# A nanobody against UPF0102 protein CSB21_02265, swap by swap

The target is the bacterial UPF0102 protein CSB21_02265.

Target sequence: MNFFNKGLKAERFASGFLKKKGYKILETNFSSKFGEIDIIAKESDILCFIEVKYRKNRDFGLPEEFVDLRKQKKIIKTALYYLFVKNQDNINIRFDIVAVEKDLKGNFKARLIRNGFEADIE

Starting nanobody, numbered sequentially along its chain: EVQLLESGGGLVQAGDSLRLSCAASGRTSSINVYGWFRQAPGKEREFVAAIYPLFEETYYADSVKGRFTISRDNAKNTVYLQMNSLKPEDTAIYYCAAGERLGSNGPYLPDFYKYWGQGTQVTVSS

Computed backbone of the complex, before any changes:
């Protein structure tokens, strides 16, 4: 099992986890010239752009939901591009985080952080 | 508030080139699209070109494709319309417009835009 395959399994687990939470998955692995978004889904009338964080180690003390500012900016620009190409206007959007890790038995666990960061849209 | 100021209009002969400028000032960070429209006497305002600065995506009316180019200088907050191979039919008042809306199929509609300049006259003689 290489590192790439574990990331794919974590993202598939996050999708199932979100469906159980009432999200409707619209797309996975949306890619653009500006960056990538792991999962795009709807929760009620809110269009959610979701970053999946896979953590094997919890040794540095940062919250599992932390997304650095550079990554946040890439996700925001990519989300705006998604809205642009889909001709989505006046829609409520949100940026969520799904933190994924394995427990001691090797089973995936997930935690949902709604509104994990906000776009500075004026 | 956003303020738009056009310049570069004038009287030219068919086949000539002109470059229009649109200087944007004020709260320009909220602007997602800039457009050029034109209005000839007795006619409705028509779409010419648009640019989405964030994505550098451009759009043109069929009547100007291959002859006109829209561009933007981020450092100067200025949008340009380079008009080549001008025809008498291009005679009009040219308006710069700016909008806060986002969407790839909306830029040819005047209602997509919130802010408008006062216009600059372009006259192309035969």
């Amino acid at each position: 099992m290489n590192f790439f395959n574990k990331g794919l399994k974590a993202e598939r687990f996050a999708s199932g986890f979100l469906k159980k939470k009432g999200y409707k998955i619209l797309e996975t692995n949306f890619s653009s010239k500006f960056g990538e978004i792991d999962i795009i889904a709807k929760e009620s009338d809110i269009l959610c752009f979701i970053e999946v964080k896979y953590r094997k180690n919890r040794d540095f003390g940062l919250p599992e939901e932390f997304v650095d500012l550079r990554k946040q900016k890439k996700i925001i620009k990519t989300a705006l591009y998604y809205l642009f190409v889909k001709n989505q206007d006046n829609i409520n959007i949100r940026f969520d985080i799904v933190a994924v890790e394995k427990d001691l038995k090797g089973n995936f666990k997930a935690r949902l952080i709604r509104n994990g960061f906000e776009a500075d849209i004026e | 508030e956003v303020q738009l100021l056009e310049s570069g209009g004038g009287l030219v002969q068919a086949g000539d080139s002109l470059r229009l400028s649109c200087a944007a000032s004020g709260r320009t960070s909220s602007i997602n699209v800039y457009g050029w429209f034109r209005q000839a006497p007795g006619k409705e305002r028509e779409f010419v070109a648009a640019i989405y600065p964030l994505f550098e995506e451009t759009y043109y009316a069929d009547s100007v494709k291959g002859r006109f180019t829209i561009s933007r200088d981020n450092a100067k907050n200025t949008v340009y319309l380079q008009m080549n191979s001008l025809k008498p039919e291009d005679t009009a008042i040219y308006y710069c417009a700016a909008g806060e809306r986002l969407g790839s199929n909306g830029p040819y509609l005047p209602d997509f835009y919130k802010y408008w300049g006062q216009g600059t006259q372009v006259t192309v003689s035969s």

All structures and binding changes here are computed, reflecting a model's assessment of each variant's interface rather than any measurement.

## Step 1: Leu54 to Gln, Glu57 to Ile

Judged against the starting nanobody, the variant with glutamine in place of Leu54 and isoleucine in place of Glu57 has a far looser predicted hold. In CDR2, Leu54 rests against target Lys77 and Leu80, while Glu57 forms a salt bridge with target Lys33 and touches target Phe84. The variant has no reliable pose; losing either nonpolar packing or the charge pair could be responsible.

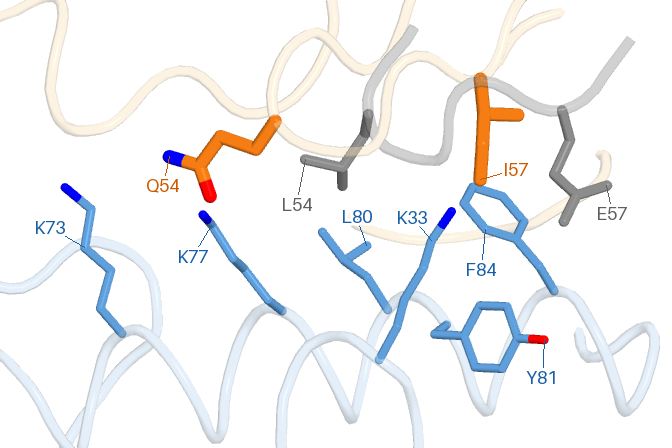
Leu54 to Gln and Glu57 to Ile near target Lys33, Lys77, Leu80 and Phe84, with old side chains gray, new ones orange and target residues blue. Only one of the repeated predictions is pictured each time, with dashes for its possible hydrogen bonds; the text counts only contacts that most of the models share.

## Step 2: Tyr59 to Arg

With arginine in place of Tyr59 in CDR2, predicted affinity rises. Tyrosine packs against target Phe84, whereas arginine only grazes it, so the contacts do not explain the gain. This variant becomes the template, the design on which further swaps are made.

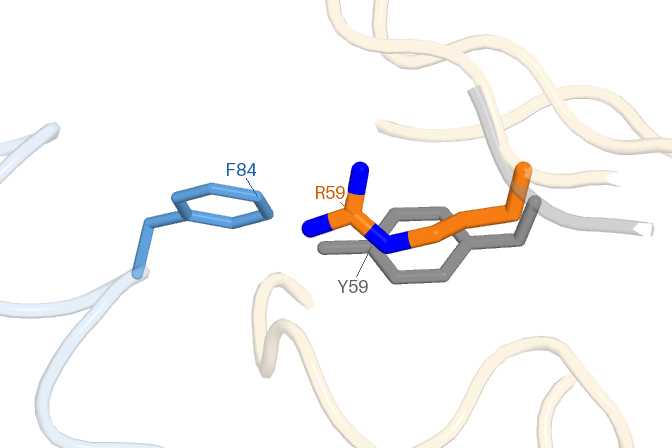
Tyr59 to Arg beside target Phe84.

## Step 3: Thr28 to Ser, Tyr52 to Arg, Glu57 to Ala

The predicted effect of serine in place of Thr28, arginine in place of Tyr52 and alanine in place of Glu57 is much weaker binding. Thr28 in CDR1 has no stable contact, but Tyr52 in CDR2 leans on target Phe84. Putting a charge there while deleting the bridge to target Lys33 may be why no convincing pose emerges.

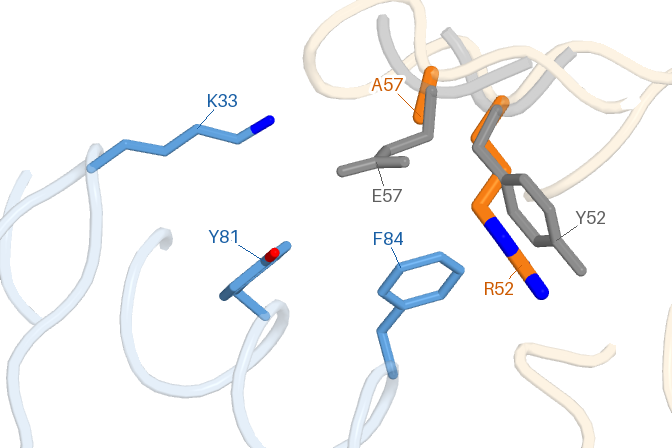
Glu57 to Ala and Tyr52 to Arg, overlaid on the earlier pose, near target Lys33, Tyr81 and Phe84.

## Step 4: Phe55 to Leu, Gly106 to Asn

Leucine in place of Phe55, with asparagine in place of Gly106: a far worse binder in the model. The Phe55 ring nestles among target Phe34, Leu80, Tyr81 and Phe84, while Gly106 in CDR3 brushes target Asn87. The variant cannot be placed with confidence. Leucine may underfill the aromatic cluster, or losing glycine may strain the loop.

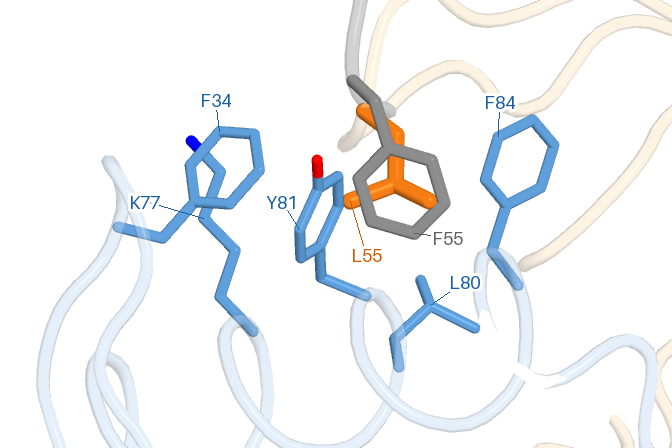
Phe55 to Leu among target Phe34, Lys77, Leu80, Tyr81 and Phe84.

## Step 5: Ser30 to Arg, Gly103 to Leu, Ser104 to Arg

The computed outcome of arginine in place of Ser30, leucine in place of Gly103 and arginine in place of Ser104 is improved engagement. Position 30 makes no lasting contact either way. Gly103 only skims the target, but leucine lies along its Asn87, Gln88 and Asp89 loop. Arg104 gives up serine's side-chain hydrogen bonds, keeps the backbone bonds to target Phe84 and Asn87, and reaches target Val85.

The wider CDR3 footprint plausibly outweighs a lost contact between binder Leu102 and target Leu80, though no swap is tested alone. All three enter the template.

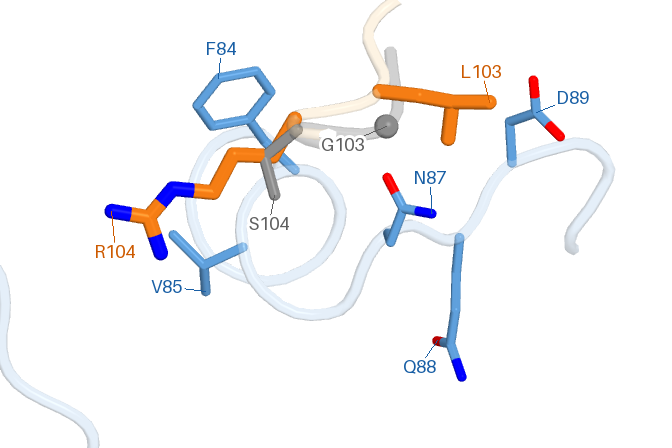
Ser104 to Arg and Gly103 to Leu against target Phe84, Val85, Asn87, Gln88 and Asp89.

## Step 6: Phe55 to Ser, Arg104 to Trp, Asn105 to Lys

Against the template, serine in place of Phe55, tryptophan in place of Arg104 and lysine in place of Asn105 loosen the predicted hold greatly. No credible pose remains. Serine cannot fill the space of the Phe55 ring, and the bulkier CDR3 residues may disturb the backbone bonds from positions 104 and 105 to target Asn87.

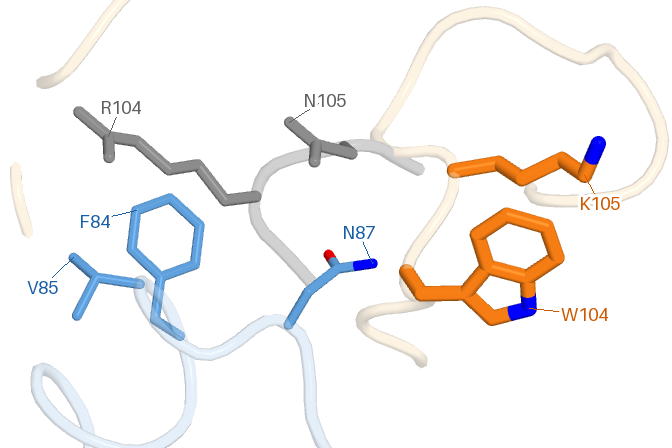
Arg104 to Trp and Asn105 to Lys, overlaid on the earlier pose, near target Phe84, Val85 and Asn87.

## Step 7: Leu102 to Gly, Leu103 to Asn, Asn105 to Asp

With glycine in place of Leu102, asparagine in place of Leu103 and aspartate in place of Asn105, predicted affinity falls steeply. Asp105 retains its predecessor's contacts, and Asn103 even adds a hydrogen bond to target Asp89. Gly102, however, all but loses leucine's packing on target Phe84. One polar bond apparently cannot repay the lost nonpolar surface.

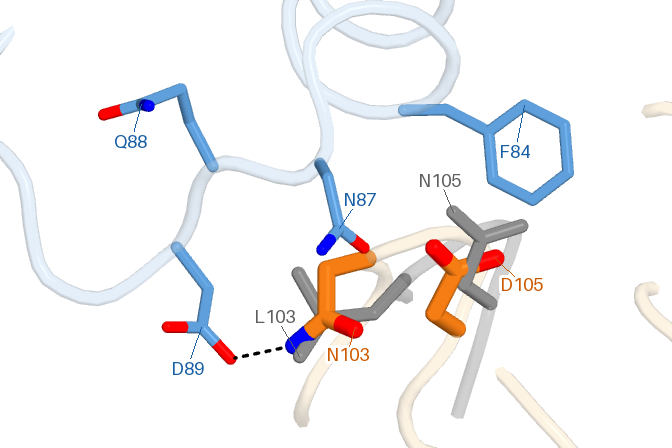
Leu103 to Asn and Asn105 to Asp near target Phe84, Asn87, Gln88 and Asp89.

## Step 8: Tyr52 to Thr, Arg101 to Gly

The likely effect of threonine in place of Tyr52 and glycine in place of Arg101 is that modelled binding stays about level. Threonine still touches target Phe84, but glycine forfeits the CDR3 salt bridge to target Asp89. Target Tyr81 switches its hydrogen bond from binder Glu57 to Arg104. Neither the ring nor the bridge looks essential, unless the changes offset each other. The template stays.

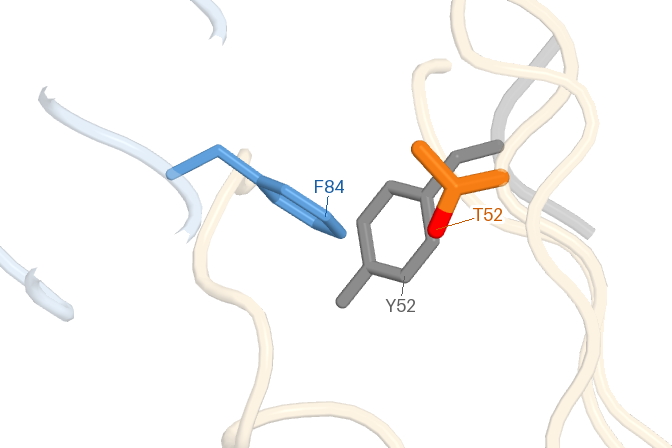
Tyr52 to Thr beside target Phe84.

## Step 9: Tyr52 to Ile, Leu54 to Ser, Leu102 to Thr

Isoleucine in place of Tyr52, serine in place of Leu54 and threonine in place of Leu102: a much poorer predicted binder. Its pose is unresolved. Since position 52 has accepted threonine, suspicion falls more on the leucines, whose packing against target Lys77 and Phe84 would be hard for small polar residues to reproduce.

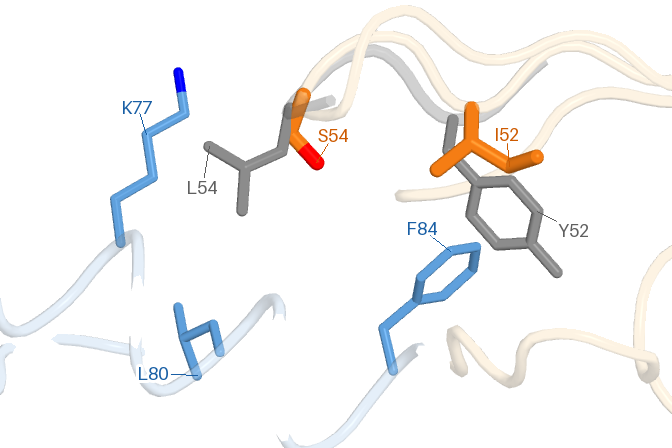
Leu54 to Ser and Tyr52 to Ile near target Lys77, Leu80 and Phe84.

## Step 10: Phe55 to Val, Glu57 to Leu, Leu103 to Asp

The computed outcome of valine in place of Phe55, leucine in place of Glu57 and aspartate in place of Leu103 is a heavy loss of engagement. No dependable pose is found, and each swap is suspect. Valine shrinks the central ring to a short branch, leucine cannot bond to target Lys33 or Tyr81, and aspartate brings a like charge toward target Asp89.

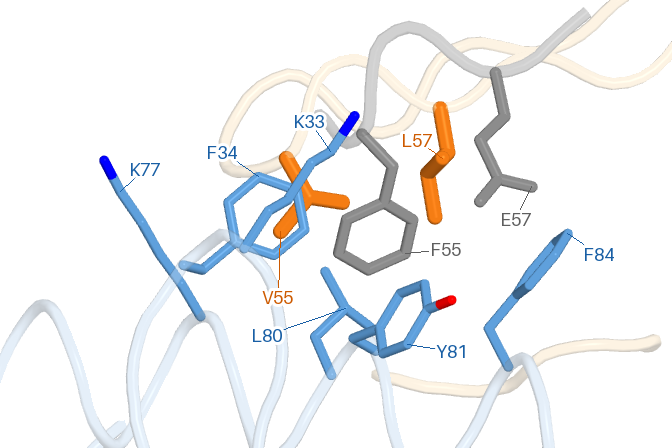
Phe55 to Val and Glu57 to Leu near target Lys33, Phe34, Lys77, Leu80, Tyr81 and Phe84.

## Step 11: Leu54 to Val, Leu102 to Ile

Judged against the template, the variant with valine in place of Leu54 and isoleucine in place of Leu102 has a far looser predicted grip. The leucines pack on target Lys77 and Phe84, respectively. Their replacements are also hydrophobic, yet the pose becomes uncertain. Both branch closer to the backbone, which suggests that shape matters here.

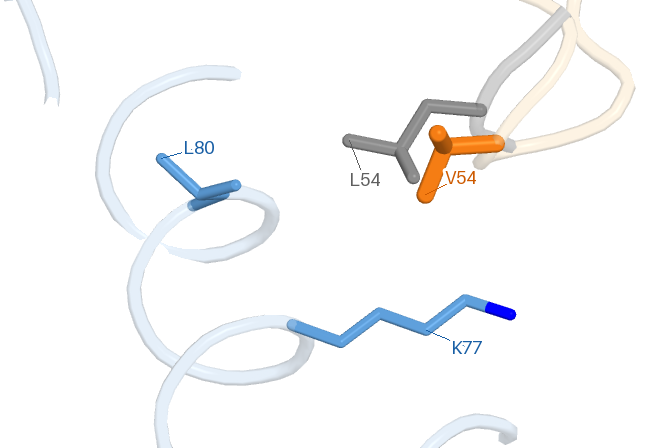
Leu54 to Val beside target Lys77 and Leu80.

## Step 12: Leu102 to Ile, Leu103 to Phe

With isoleucine in place of Leu102 and phenylalanine in place of Leu103, modelled affinity drops sharply. Ile102 still meets target Phe84, but Phe103 keeps only target Gln88 and Asp89, letting go of Asn87. Binder Arg104 loses its backbone bond to target Phe84 and its packing on Val85, and binder Glu57 its bond to target Tyr81. The pair seems to unseat CDR3.

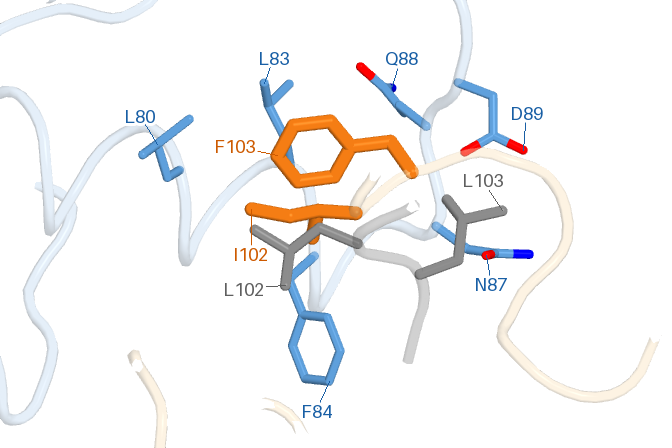
Leu103 to Phe and Leu102 to Ile near target Leu80, Phe84, Asn87, Gln88 and Asp89.

## Step 13: Glu57 to Phe, Arg101 to Tyr, Leu102 to Phe

The predicted effect of phenylalanine in place of Glu57, tyrosine in place of Arg101 and phenylalanine in place of Leu102 is far weaker binding. The model settles on no pose. The swaps remove the salt bridges to target Lys33 and Asp89, and the added rings may crowd target Phe84.

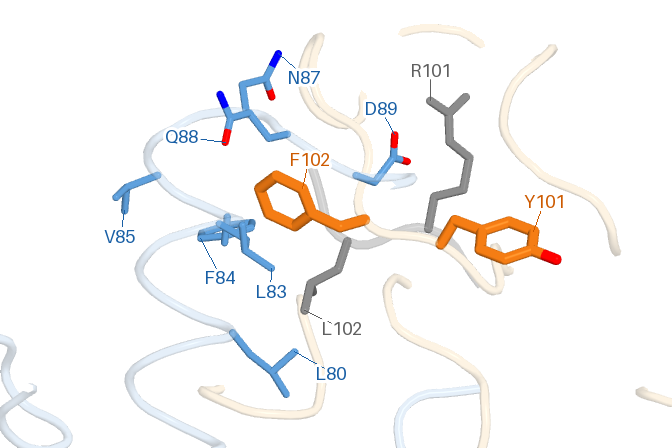
Leu102 to Phe and Arg101 to Tyr, overlaid on the earlier pose, near target Leu80, Leu83, Phe84 and Asp89.

## Step 14: Tyr52 to Phe, Arg59 to Lys

Phenylalanine in place of Tyr52, with lysine in place of Arg59: a better binder by prediction. Phe52 keeps the packing on target Phe84 without a hydroxyl, while Lys59 loses arginine's faint contact with it. Target Tyr81 now hydrogen bonds to binder Arg104 instead of Glu57. A less polar ring may suit this spot, but the swaps cannot be separated. Both join the template.

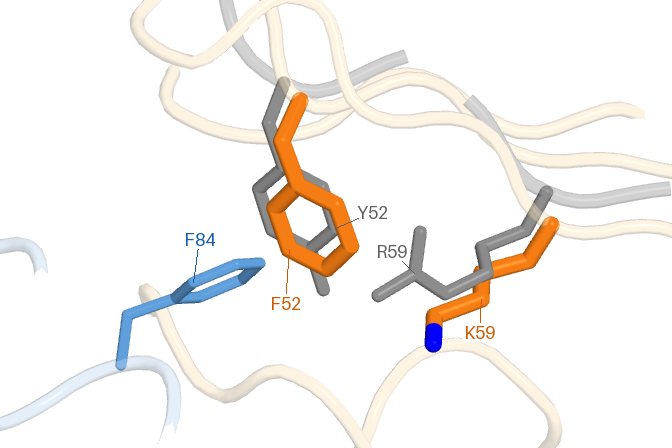
Tyr52 to Phe and Arg59 to Lys near target Phe84.

## Step 15: Glu57 to Arg

The computed outcome of arginine in place of Glu57 is a large loss of engagement. No trustworthy pose survives this single swap. In the current template, glutamate's only steady contact is with target Phe84, but earlier models pair it with target Lys33. A longer, positive side chain may be repelled there or fail to fit.

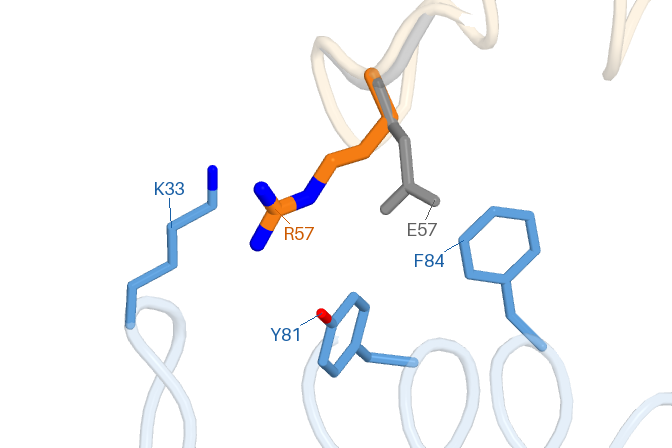
Glu57 to Arg, overlaid on the earlier pose, near target Lys33, Tyr81 and Phe84.

## Step 16: Phe55 to Val, Leu102 to Ile

Against the template, valine in place of Phe55 and isoleucine in place of Leu102 give a much looser predicted hold. Ile102 stays on target Phe84. Val55 keeps target Leu80, Tyr81 and Phe84 but loses Phe34 and Lys77. CDR2 appears to shift: the backbones of Val55 and Glu56 bond to target Lys33, and Glu56 also touches target Phe34 and pairs with Lys77. These gains seem not to offset the losses, which include binder Leu54's packing and Arg104's bond to target Tyr81.

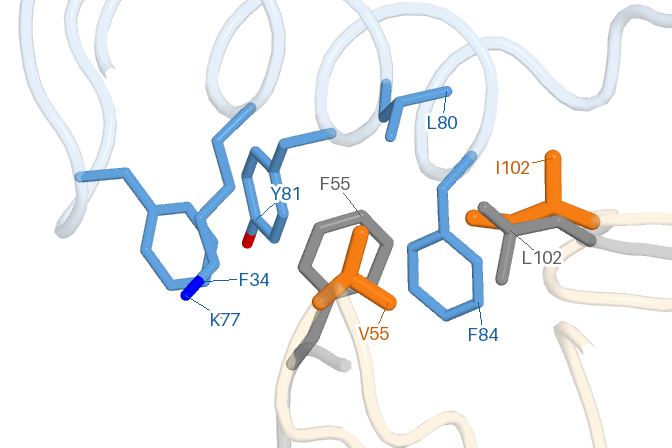
Phe55 to Val and Leu102 to Ile among target Phe34, Lys77, Leu80, Tyr81 and Phe84.

## Step 17: Phe52 to Met

With methionine in place of Phe52, predicted affinity falls. Methionine still packs on target Phe84, but binder Phe55 loses touch with target Lys77. A flexible chain may support its neighbors less well than a rigid ring or compact threonine does. The template is unchanged.

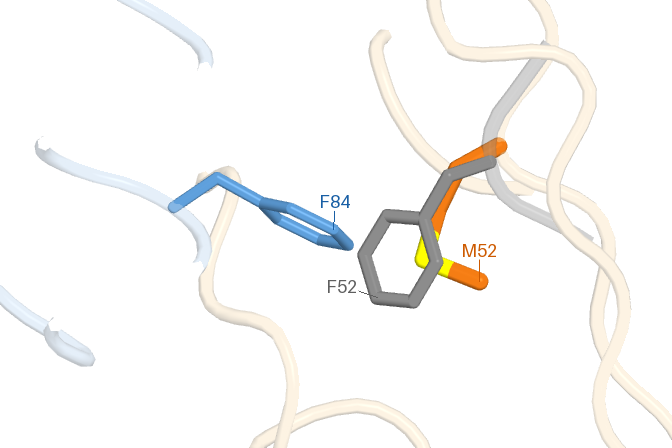
Phe52 to Met beside target Phe84.

## What the target asks of a binder

The best design is the template from step 14, carrying Arg30, Phe52, Lys59, Leu103 and Arg104. It has a confidently modelled interface and is predicted to bind far better than the starting nanobody.

Final sequence: EVQLLESGGGLVQAGDSLRLSCAASGRTSRINVYGWFRQAPGKEREFVAAIFPLFEETKYADSVKGRFTISRDNAKNTVYLQMNSLKPEDTAIYYCAAGERLLRNGPYLPDFYKYWGQGTQVTVSS

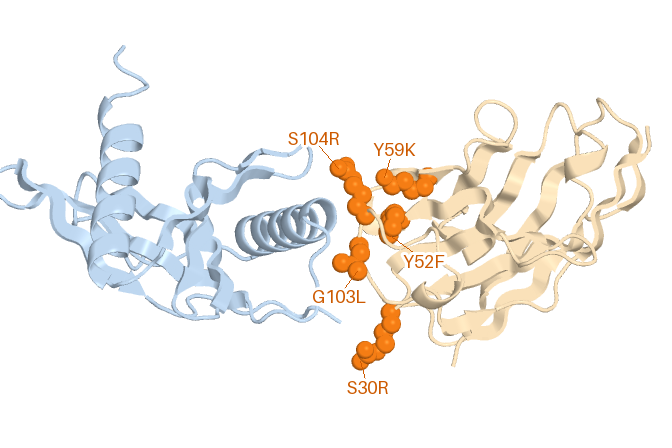
The final complex, with the target pale blue, the binder pale orange and side chains that differ from the start as orange spheres.

The predictions favor surrounding target Phe84 with binder Phe52, Phe55, Glu57, Leu102 and Arg104. They favor an aromatic ring at 55, spanning target Phe34 and the helix from Lys77 to Phe84, and leucines at 54 and 102. Every variant altering these three fares badly, though always with other swaps present. Single swaps support glutamate over arginine at 57 and phenylalanine over methionine at 52.

In CDR3, the models favor leucine at 103 along the target's Asn87 to Asp89 loop, with Arg104 and Asn105 holding backbone hydrogen bonds to the target. The binder's Arg101 salt bridge seems negotiable, and position 59 does well with a basic residue that makes little or no contact.

The predictions argue against shrinking Phe55, putting positive charge at 57, exchanging the interface leucines for branched look-alikes such as valine or isoleucine, and trading close nonpolar packing for extra polar bonds.